# Side-chain recognition between a nanobody and inositol-1-monophosphatase

The target was inositol-1-monophosphatase from Pseudomonadota.

Target sequence: MIPNRKPIEDLIKQVAIEEILPRFNKTGYQIKNDGSLLTEADLATDKRIQKGLAALHPEIPFLSEEMPAEQQKTLVKDSEQLWCLDPLDGTSNFAAGLPLFATSLALFQKGEVVLACTYDPVRDEMFSAIKGNGAWLNNKPLQCKPSGFALKQCTAIVDFKRLSPKLAQSILQDPPFKSQRNLGSCVIEWAWMAANRGHIYLHGGMKLWDLAAGTLILEEAGGYACTLESETVFRPAMTPRSVIISPDKELFDAWKNYLIAHS

Starting nanobody, numbered sequentially along the chain: EVQLVESGGRLVRTGGSLRLSCAASGLTPGFFISSWFRQAPGKEREVVADIFEKHGVTWHADFVKGRFTISRDNAKNTVYLQMNSLKPEDTAVYYCARQVLILFGFETHWGQGTQVTVSS

Structure prediction before any mutation:
């Protein structure tokens, strides 16, 4: 049985507003600049969400980015249901005073993502999805739409860091798109692609807690994603995955063809 | 350009009360956070209170908790600091700071400050 979406959204929203925003504001004012505010926001968010989820669903174990790697692997391997939390994605942005960060939660069930929430507290934007039942932004239906654009007209979100040198150089030297962004938060990037705020997307190696919620939100919104190897992005495993996204099928196919040709 | 005008700072006796105001003028899509800071002579500027404009959530520093209250009047685009049970240690220049969300960042706007002096 998939848990009710609303109590989980309310929990995430309350915790992010109370634990992340005030500490981010003080980072931005340079009142504390030793990284302690980031660590405090991360830990407080993790602890409060874990406590709230245990109160709502005591039977479901909990995985977060903040726990030891050995425990992460065991939970992913052995659990039939599993919460997967990234309490604060966009940590470099947070530390720099850049307002692009979010909390992301997914529920795994029988090797699939069945519930997803990504909350941006700065913009007060709750992106969510339930498998087979759609995606939402602030309780309004979220739908990917054809853009009508060719690749040369597109806005691309590209992270170059984990790409092969050959592919990275090819994109820089012969970009098939009009303009490029890097937002510094994978979980925001997934949500924004599902909201048609970018046209094409590439990331060279994304961790489980950064992709899990986004895969469901995009899928339920009607978008397209695969790895550079043309595989399904989500797997219930700790191995990083490359990510290609578009909300537009024709752009997705054209972008994928470009990436294959230049790999 | 957003301009902030603080008012209300004056001399008051210990135990007295005072309300500071910070009115905004100019074109703005809205404020994200509004804050009061203070700076006593020879000390660093410190945050006193915040209000998150969209969420309505407030925060107060421990040294003023229970005595000071930040609030906002949406119709007047003004934030207030109600200061009760004033102590000589509250003597400082009080500054309003208000943030506007811009593309990939914030613009922080500062008022010029208003002097609060608390006599023994």
């Amino acid at each position: 049985m998939i848990p009710n979406r609303k109590p989980i959204e309310d929990l995430i929203k309350q915790v992010a507003i109370e634990e992340i925003l005030p500490r981010f504001n003080k980072t931005g004012y340079q009142i504390k600049n030793d990284g302690s505010l980031l660590t405090e926001a991360d830990l407080a968010t993790d602890k409060r969400i874990q406590k709230g989820l245990a109160a709502l669903h005591p039977e479901i174990p909990f995985l977060s980015e903040e726990m030891p790697a050995e425990q992460q692997k065991t939970l992913v391997k052995d659990s039939e249901q599993l919460w997967c939390l990234d309490p604060l994605d966009g940590t470099s942005n947070f530390a720099a005073g850049l307002p692009l960060f979010a909390t992301s939660l997914a529920l795994f069930q029988k090797g699939e993502v069945v519930l997803a929430c990504t909350y941006d507290p700065v913009r007060d934007e709750m992106f969510s999805a339930i498998k087979g039942n759609g995606a939402w932004l602030n309780n309004k239906p979220l739908q990917c739409k054809p853009s009508g654009f060719a690749l040369k007209q597109c806005t691309a979100i590209v992270d170059f860091k984990r790409l092969s040198p050959k592919l990275a150089q090819s994109i820089l030297q012969d970009p098939p798109f009009k303009s490029q962004r890097n937002l510094g938060s994978c979980v925001i990037e997934w949500a924004w692609m599902a909201a048609n705020r970018g046209h094409i997307y590439l990331h060279g190696g994304m961790k489980l807690w950064d992709l899990a919620a986004g895969t469901l939100i995009l899928e339920e919104a009607g978008g397209y994603a695969c790895t550079l190897e043309s595989e399904t992005v989500f797997r219930p495993a700790m191995t990083p995955r490359s990510v290609i996204i578009s909300p537009d099928k024709e752009l997705f196919d054209a972008w994928k063809n470009y990436l294959i040709a230049h790999s | 350009e957003v301009q902030l005008v603080e008012s209300g700072g004056r001399l008051v006796r210990t135990g007295g009360s005072l309300r500071l105001s910070c009115a905004a003028s100019g074109l703005t899509p809205g404020f994200f956070i509004s804050s009061w800071f203070r700076q006593a002579p020879g000390k660093e500027r410190e945050v006193v209170a915040d209000i998150f404009e969209k969420h309505g959530v407030t925060w107060h520093a421990d040294f003023v908790k229970g005595r000071f209250t930040i609030s906002r009047d949406n119709a007047k685009n003004t934030v207030y600091l109600q200061m009760n049970s004033l102590k000589p240690e509250d003597t400082a220049v009080y500054y309003c700071a208000r943030q506007v969300l811009i593309l990939f960042g914030f613009e922080t706007h500062w008022g010029q400050g208003t002097q609060v002096t608390v006599s023994s």

All structures and outcomes were inferred from computational predictions of the interface, not measured.

## Aromatic residues of CDR2 and CDR3

F52N/F104L, when placed in the starting design, shifted predicted binding unfavorably. The binder's F52, in CDR2, had rested against target L21 and P22, while F104, in CDR3, had met target L100 and L183. The mutant could not be placed on the target with confidence, so its contacts were unknown. A small polar amide at 52 was plausibly a poor partner for leucine and proline, although the two edits were not tested apart.

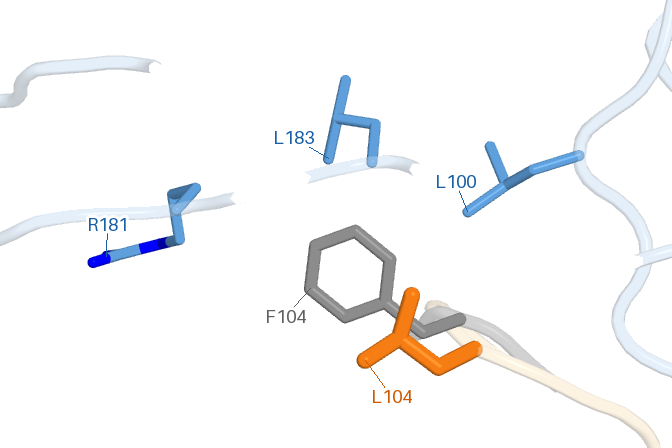
F104L near target L100, R181 and L183, with the old side chain in gray, the new one in orange and target residues in blue. The close-ups each come from a single predicted structure, whose polar contacts are dashed; the text follows the consensus of the predictions, so the two can differ.

F104L/F106Y made for a better predicted binder and replaced the starting design as the incumbent. The shorter L104 kept its contact with target L100 but lost L183. Nearby in CDR3, F106 had lain against target F24 and P99; Y106 stayed on P99 and formed hydrogen bonds to the target backbone at K26 and G97. Tyrosine's hydroxyl can engage exposed loop backbone as phenylalanine cannot, which may have contributed.

Elsewhere, the binder's L103 reached target W192 and V57 moved from target I17 to P22, while F52 left target P22 and Q99 left target Y29. F104L was evidently acceptable in this company, which cast suspicion on F52N in the first mutant.

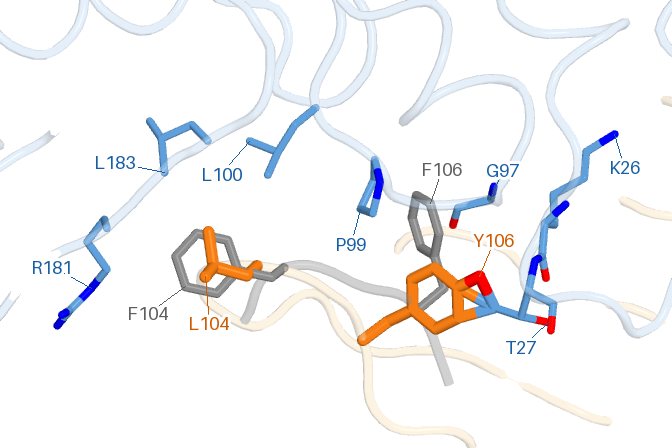
F106Y and F104L among target K26, G97, P99, L100 and L183.

For H55W/L103Y, the predicted outcome relative to the incumbent was a large loss. The binder's H55, in CDR2, had nestled among target I17, L21 and D124 and hydrogen-bonded to the backbone of target P121, while L103 had touched target W192. No reliable pose emerged. Both replacements were bulkier, so crowding at either site was a possible cause.

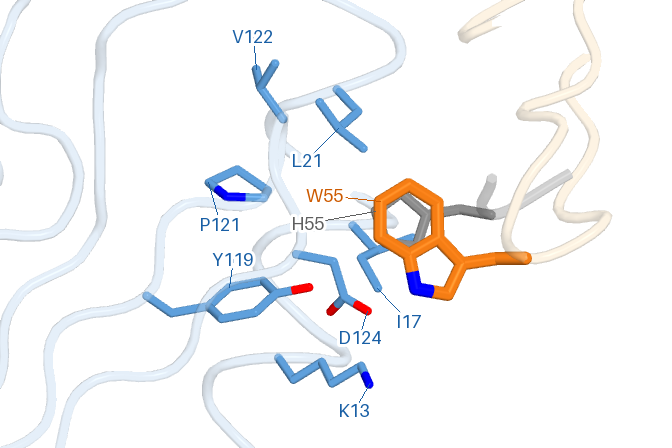
H55W beside target I17, L21, P121 and D124.

Introducing F52Y/Y106H into the incumbent shifted predicted binding sharply for the worse. The binder's F52 had been surrounded by target L21, F24 and K26, a largely nonpolar setting in which an added hydroxyl might have lacked a partner. Histidine at 106 was probably too short to reproduce tyrosine's bonds to the target backbone. The modelled complex was too uncertain to confirm either idea.

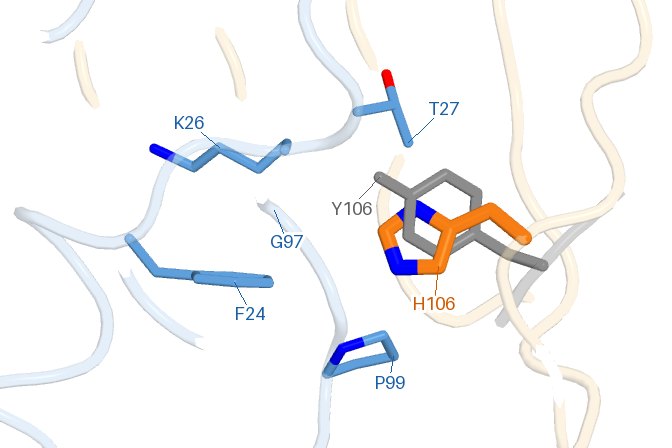
Y106H, laid onto the incumbent's pose, near target F24, K26, G97 and P99.

## Around target K26 and P99

I33L/D50Q/G105Y made for a far worse predicted binder, with no dependable pose. The binder's I33, in CDR1, had leaned on target K26, and D50, in CDR2, had formed a salt bridge with the same lysine. Neutral glutamine could not preserve that charge pairing. In CDR3, G105 had only grazed target P99, and tyrosine there added bulk while restricting the backbone. Any of these changes might have mattered.

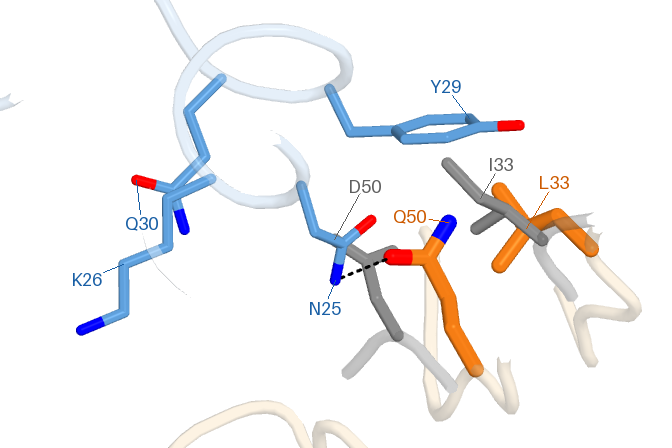
D50Q and I33L near target N25, K26, Y29 and Q30.

The computed result of I33E/H55R/W59Y was a heavy loss against the incumbent. The edits put charges where the binder's I33 had met target K26 and where H55 had met target I17, L21 and D124. They also shrank W59, a CDR2 residue that had lightly brushed target P22 and K26. Glutamate near lysine and arginine near aspartate looked complementary, yet no credible pose resulted. The cost of stripping water from the new charges may have outweighed any attraction.

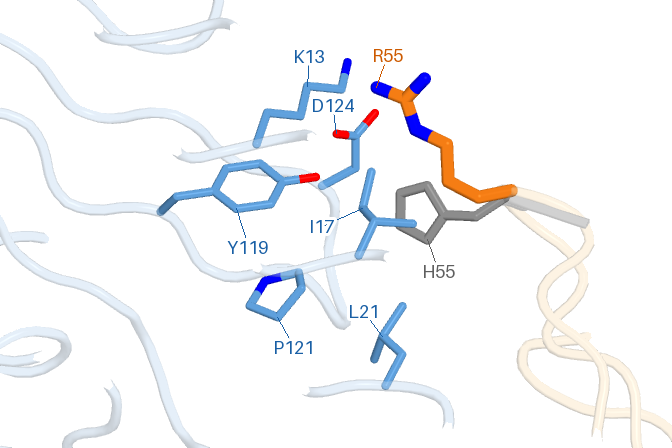
H55R, superimposed on the incumbent's pose, with target K13, I17, L21 and D124.

I33L/L101T/Y106M, when placed in the incumbent, moved predicted binding in the unfavorable direction. The binder's L101, in CDR3, had covered target P99 and V122, and threonine offered them less nonpolar surface. Methionine at 106 lacked the hydroxyl for bonding to the target backbone, and leucine at 33 altered the branching beside target K26. With the mutant's placement unresolved, the loss could not be assigned to one edit.

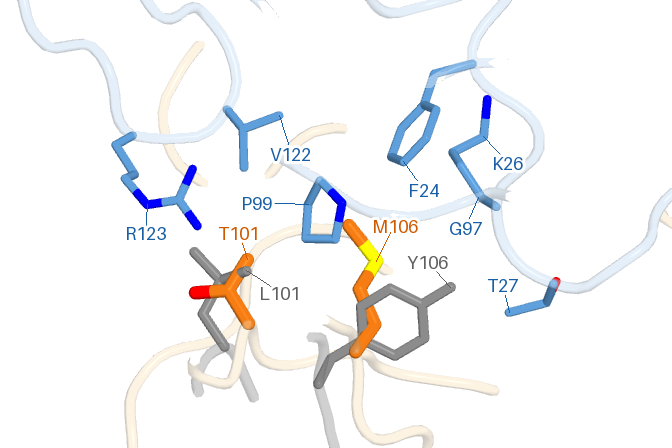
Y106M and L101T near target F24, K26, G97, P99 and V122.

## The patch at target I17, L21 and D124

F52L/H55K yielded a much poorer predicted binder that settled into no trustworthy pose. Leucine at binder position 52 kept the hydrophobic character but gave up the flat ring that had met target L21, F24 and K26. Lysine at 55 replaced a compact ring with a flexible, charged chain. As with arginine, the nearness of target D124 was not enough to rescue the mutant.

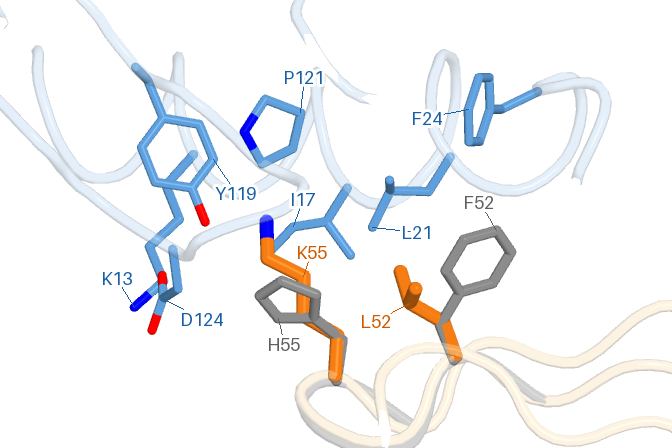
H55K and F52L, laid onto the incumbent's pose, with target I17, L21, F24 and D124.

For H55T/L104P, the modelled outcome was a large loss. The binder's T55 was probably too short to span target I17, L21 and D124 as histidine had. Proline, replacing the leucine that had contacted target L100, may also have distorted CDR3. The prediction gave no firm arrangement in which to check either effect.

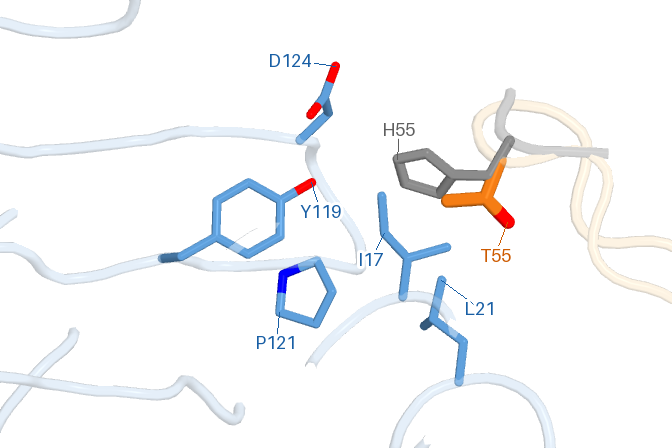
H55T, overlaid on the incumbent's pose, near target I17, L21, P121 and D124.

F31L/H55F shifted predicted binding favorably, and both edits were carried forward in a new incumbent. The binder's F55 retained the contacts with target I17, L21 and D124 but gave up the hydrogen bond to target P121, which was therefore dispensable here. The neighboring K54 gained a salt bridge with target D124, F32 gained target L21 and F52 regained target P22, while L103 left target W192.

Binder residue 31, in CDR1, made no lasting contact before or after. The likelier explanation was thus that a nonpolar ring of moderate size at 55 suited this patch, although an indirect effect of F31L remained possible.

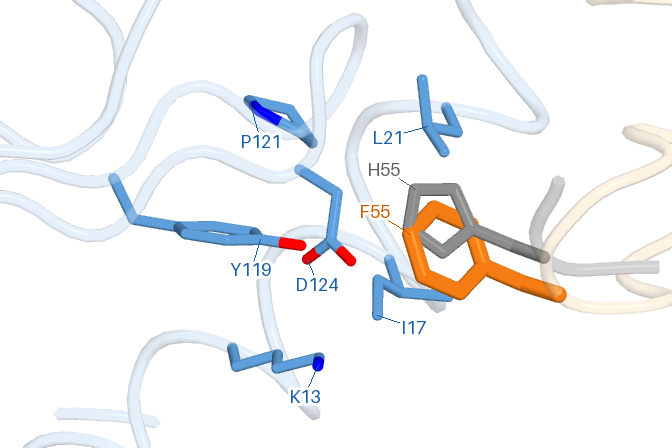
H55F among target I17, L21, Y119, P121 and D124.

## CDR1 and CDR3

P29S/V100R made for a far worse binder in the prediction, and its pose was unresolved. Neither the binder's P29, in CDR1, nor V100, in CDR3, had touched the target consistently, so the contacts did not explain the result. Removing a rigid proline or exchanging valine for a long, charged residue may have changed the shape of the loops.

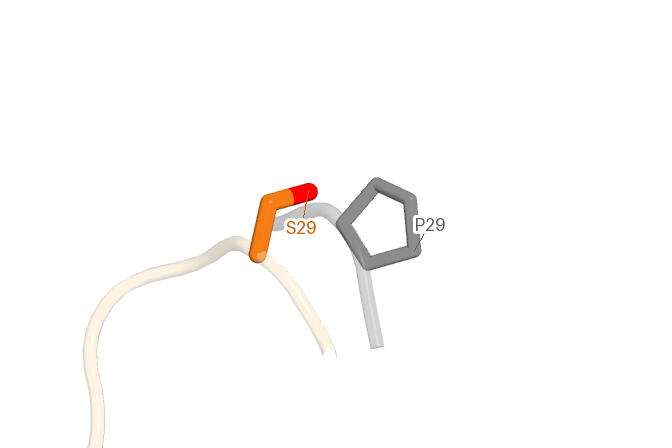
P29S in the binder, with no target residue close enough to be drawn.

Compared with the incumbent, I33F/Y106L was a predicted loss. Binder residue 33 exchanged target K26 for L21 and N25, residue 106 exchanged target P99 for F24, and the nanobody shifted. Its S35 gained a hydrogen bond to target Y29 and W59 met target K26. However, V57 lost target P22, L104 lost its latest partner, target W192, and W110 lost target Y29. The new contacts apparently did not repay those surrendered.

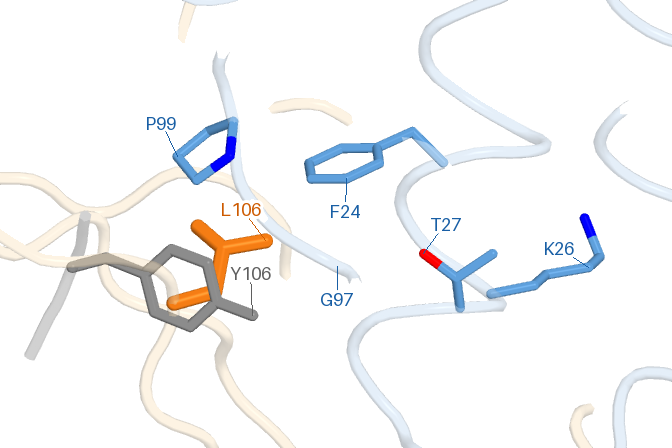
Y106L beside target F24, K26, G97 and P99.

I33F/L103G/Y106L, when placed in the incumbent, shifted modelled binding unfavorably. The binder's F33 again left target K26 for L21 and N25, while L106 now reached target F24 as well as P99. L103 had made a backbone hydrogen bond with target R123, which glycine merely skimmed. In the altered pose, the binder's S35 and D50 hydrogen-bonded to target N25 and F55 reached target K13, but F52 and V57 both lost target P22. Adding L103G had not rescued the preceding pair of edits.

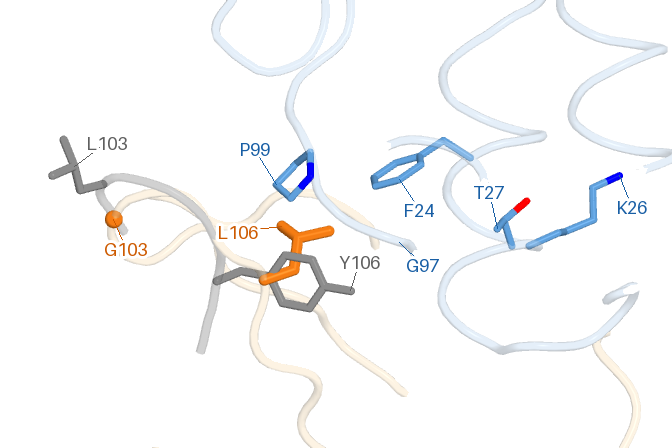
Y106L and L103G, with target F24, K26, G97 and P99.

F32P/L101F/G105M produced a much worse predicted binder, for which no convincing complex was found. The binder's F32, in CDR1, had contacted target L21, F24 and V122, and L101 had lain across target P99 and V122. Proline removed the ring at 32 and constrained the backbone, while larger residues at 101 and 105 may have crowded target P99.

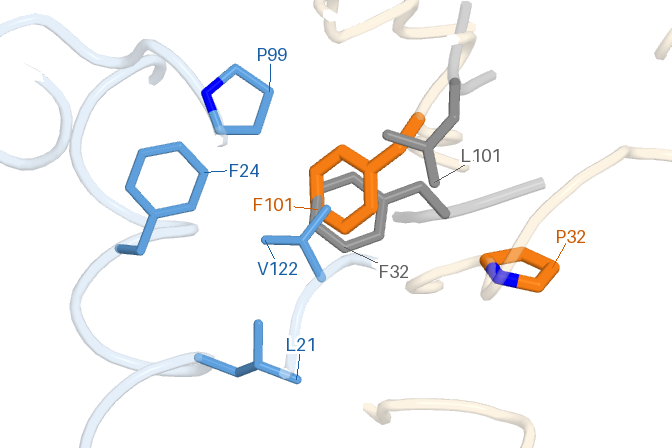
L101F and F32P near target L21, F24, P99 and V122.

For F32V/L103G/Y106L, the predicted outcome was a large gain, and this mutant became the incumbent. The binder's V32 kept target V122 while releasing L21 and F24, and L106 took up target F24 alongside P99. G103 only brushed target R123, without the earlier backbone bond. The nanobody repositioned so that its framework E46 met target Q30 and W59 lay against target K26 and I31. In exchange, I33 lost target K26, F52 lost target P22 and L101 lost target V122.

The same CDR3 edits had fared worse with I33F, so the difference lay in CDR1. A smaller residue at 32 may have let the loops settle around target F24, whereas a larger one at 33 may have hindered them. F32V was never tried alone, and the gain belonged to the combination.

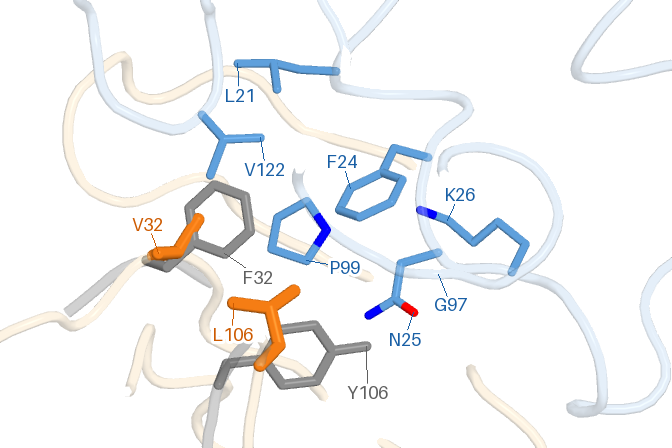
Y106L and F32V among target L21, F24, P99 and V122.

## Target V122 and the CDR2 contacts

V32M/F55N, introduced into this incumbent, shifted predicted binding strongly for the worse. The binder's M32 still contacted target V122. N55, however, only grazed target K13, I17, Y119 and D124, where phenylalanine had sat firmly on I17, L21 and D124. As the pose moved, the binder's D50 traded its salt bridge with target K26 for a hydrogen bond to N25, E46 lost target Q30 and F52 lost target F24. New contacts of V57 with target I17 and A97 with target Y29 did not compensate. Loss of the ring at 55 was a likely contributor, though the longer residue at 32 could also have displaced the nanobody.

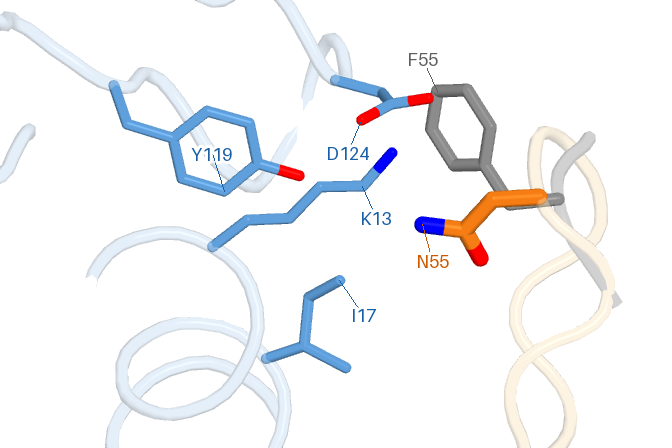
F55N, with the old binder laid onto the new pose, near target K13, I17, Y119 and D124.

## The interface as a whole

The best design carried F31L/F32V/H55F/L103G/F104L/F106L. It was predicted to bind far better than the starting nanobody, through a confidently modelled interface.

Final sequence: EVQLVESGGRLVRTGGSLRLSCAASGLTPGLVISSWFRQAPGKEREVVADIFEKFGVTWHADFVKGRFTISRDNAKNTVYLQMNSLKPEDTAVYYCARQVLIGLGLETHWGQGTQVTVSS

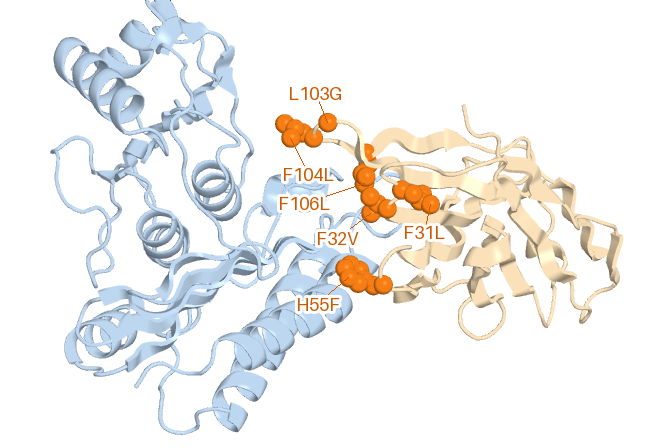
The whole final complex, with the target in pale blue, the binder in pale orange and side chains that differ from the start as orange spheres.

The predictions favored a largely hydrophobic CDR2 flanked by complementary charges. Phenylalanine suited binder position 52, against target L21 and F24, and position 55, against target I17, L21 and D124. The binder's V57 covered target P22, and the broad ring of W59 spanned target P22, K26 and I31. An acid at 50 paired with target K26, and a base at 54 with target D124. Framework residues F37, E46 and V47 extended the interface over target Y29, Q30 and I31, respectively.

In CDR1 and CDR3, the predictions favored aliphatic side chains in combination with glycine at 103: V32 on target V122, L101 on target R123, L104 on target W192 and L106 on target F24 and P99. The binder's Q99 added a hydrogen bond to target N25. Position 106 depended on context, since tyrosine had served in an earlier pose and leucine accompanied a gain only alongside F32V/L103G.

The predictions disfavored mutants with charged, small polar or oversized residues at binder position 55, replacements of I33, D50, F52 or L101, bulk at 105, or prolines added to or removed from the loops. Each of these came with other edits, so they are best treated as risks to avoid rather than as individually established causes.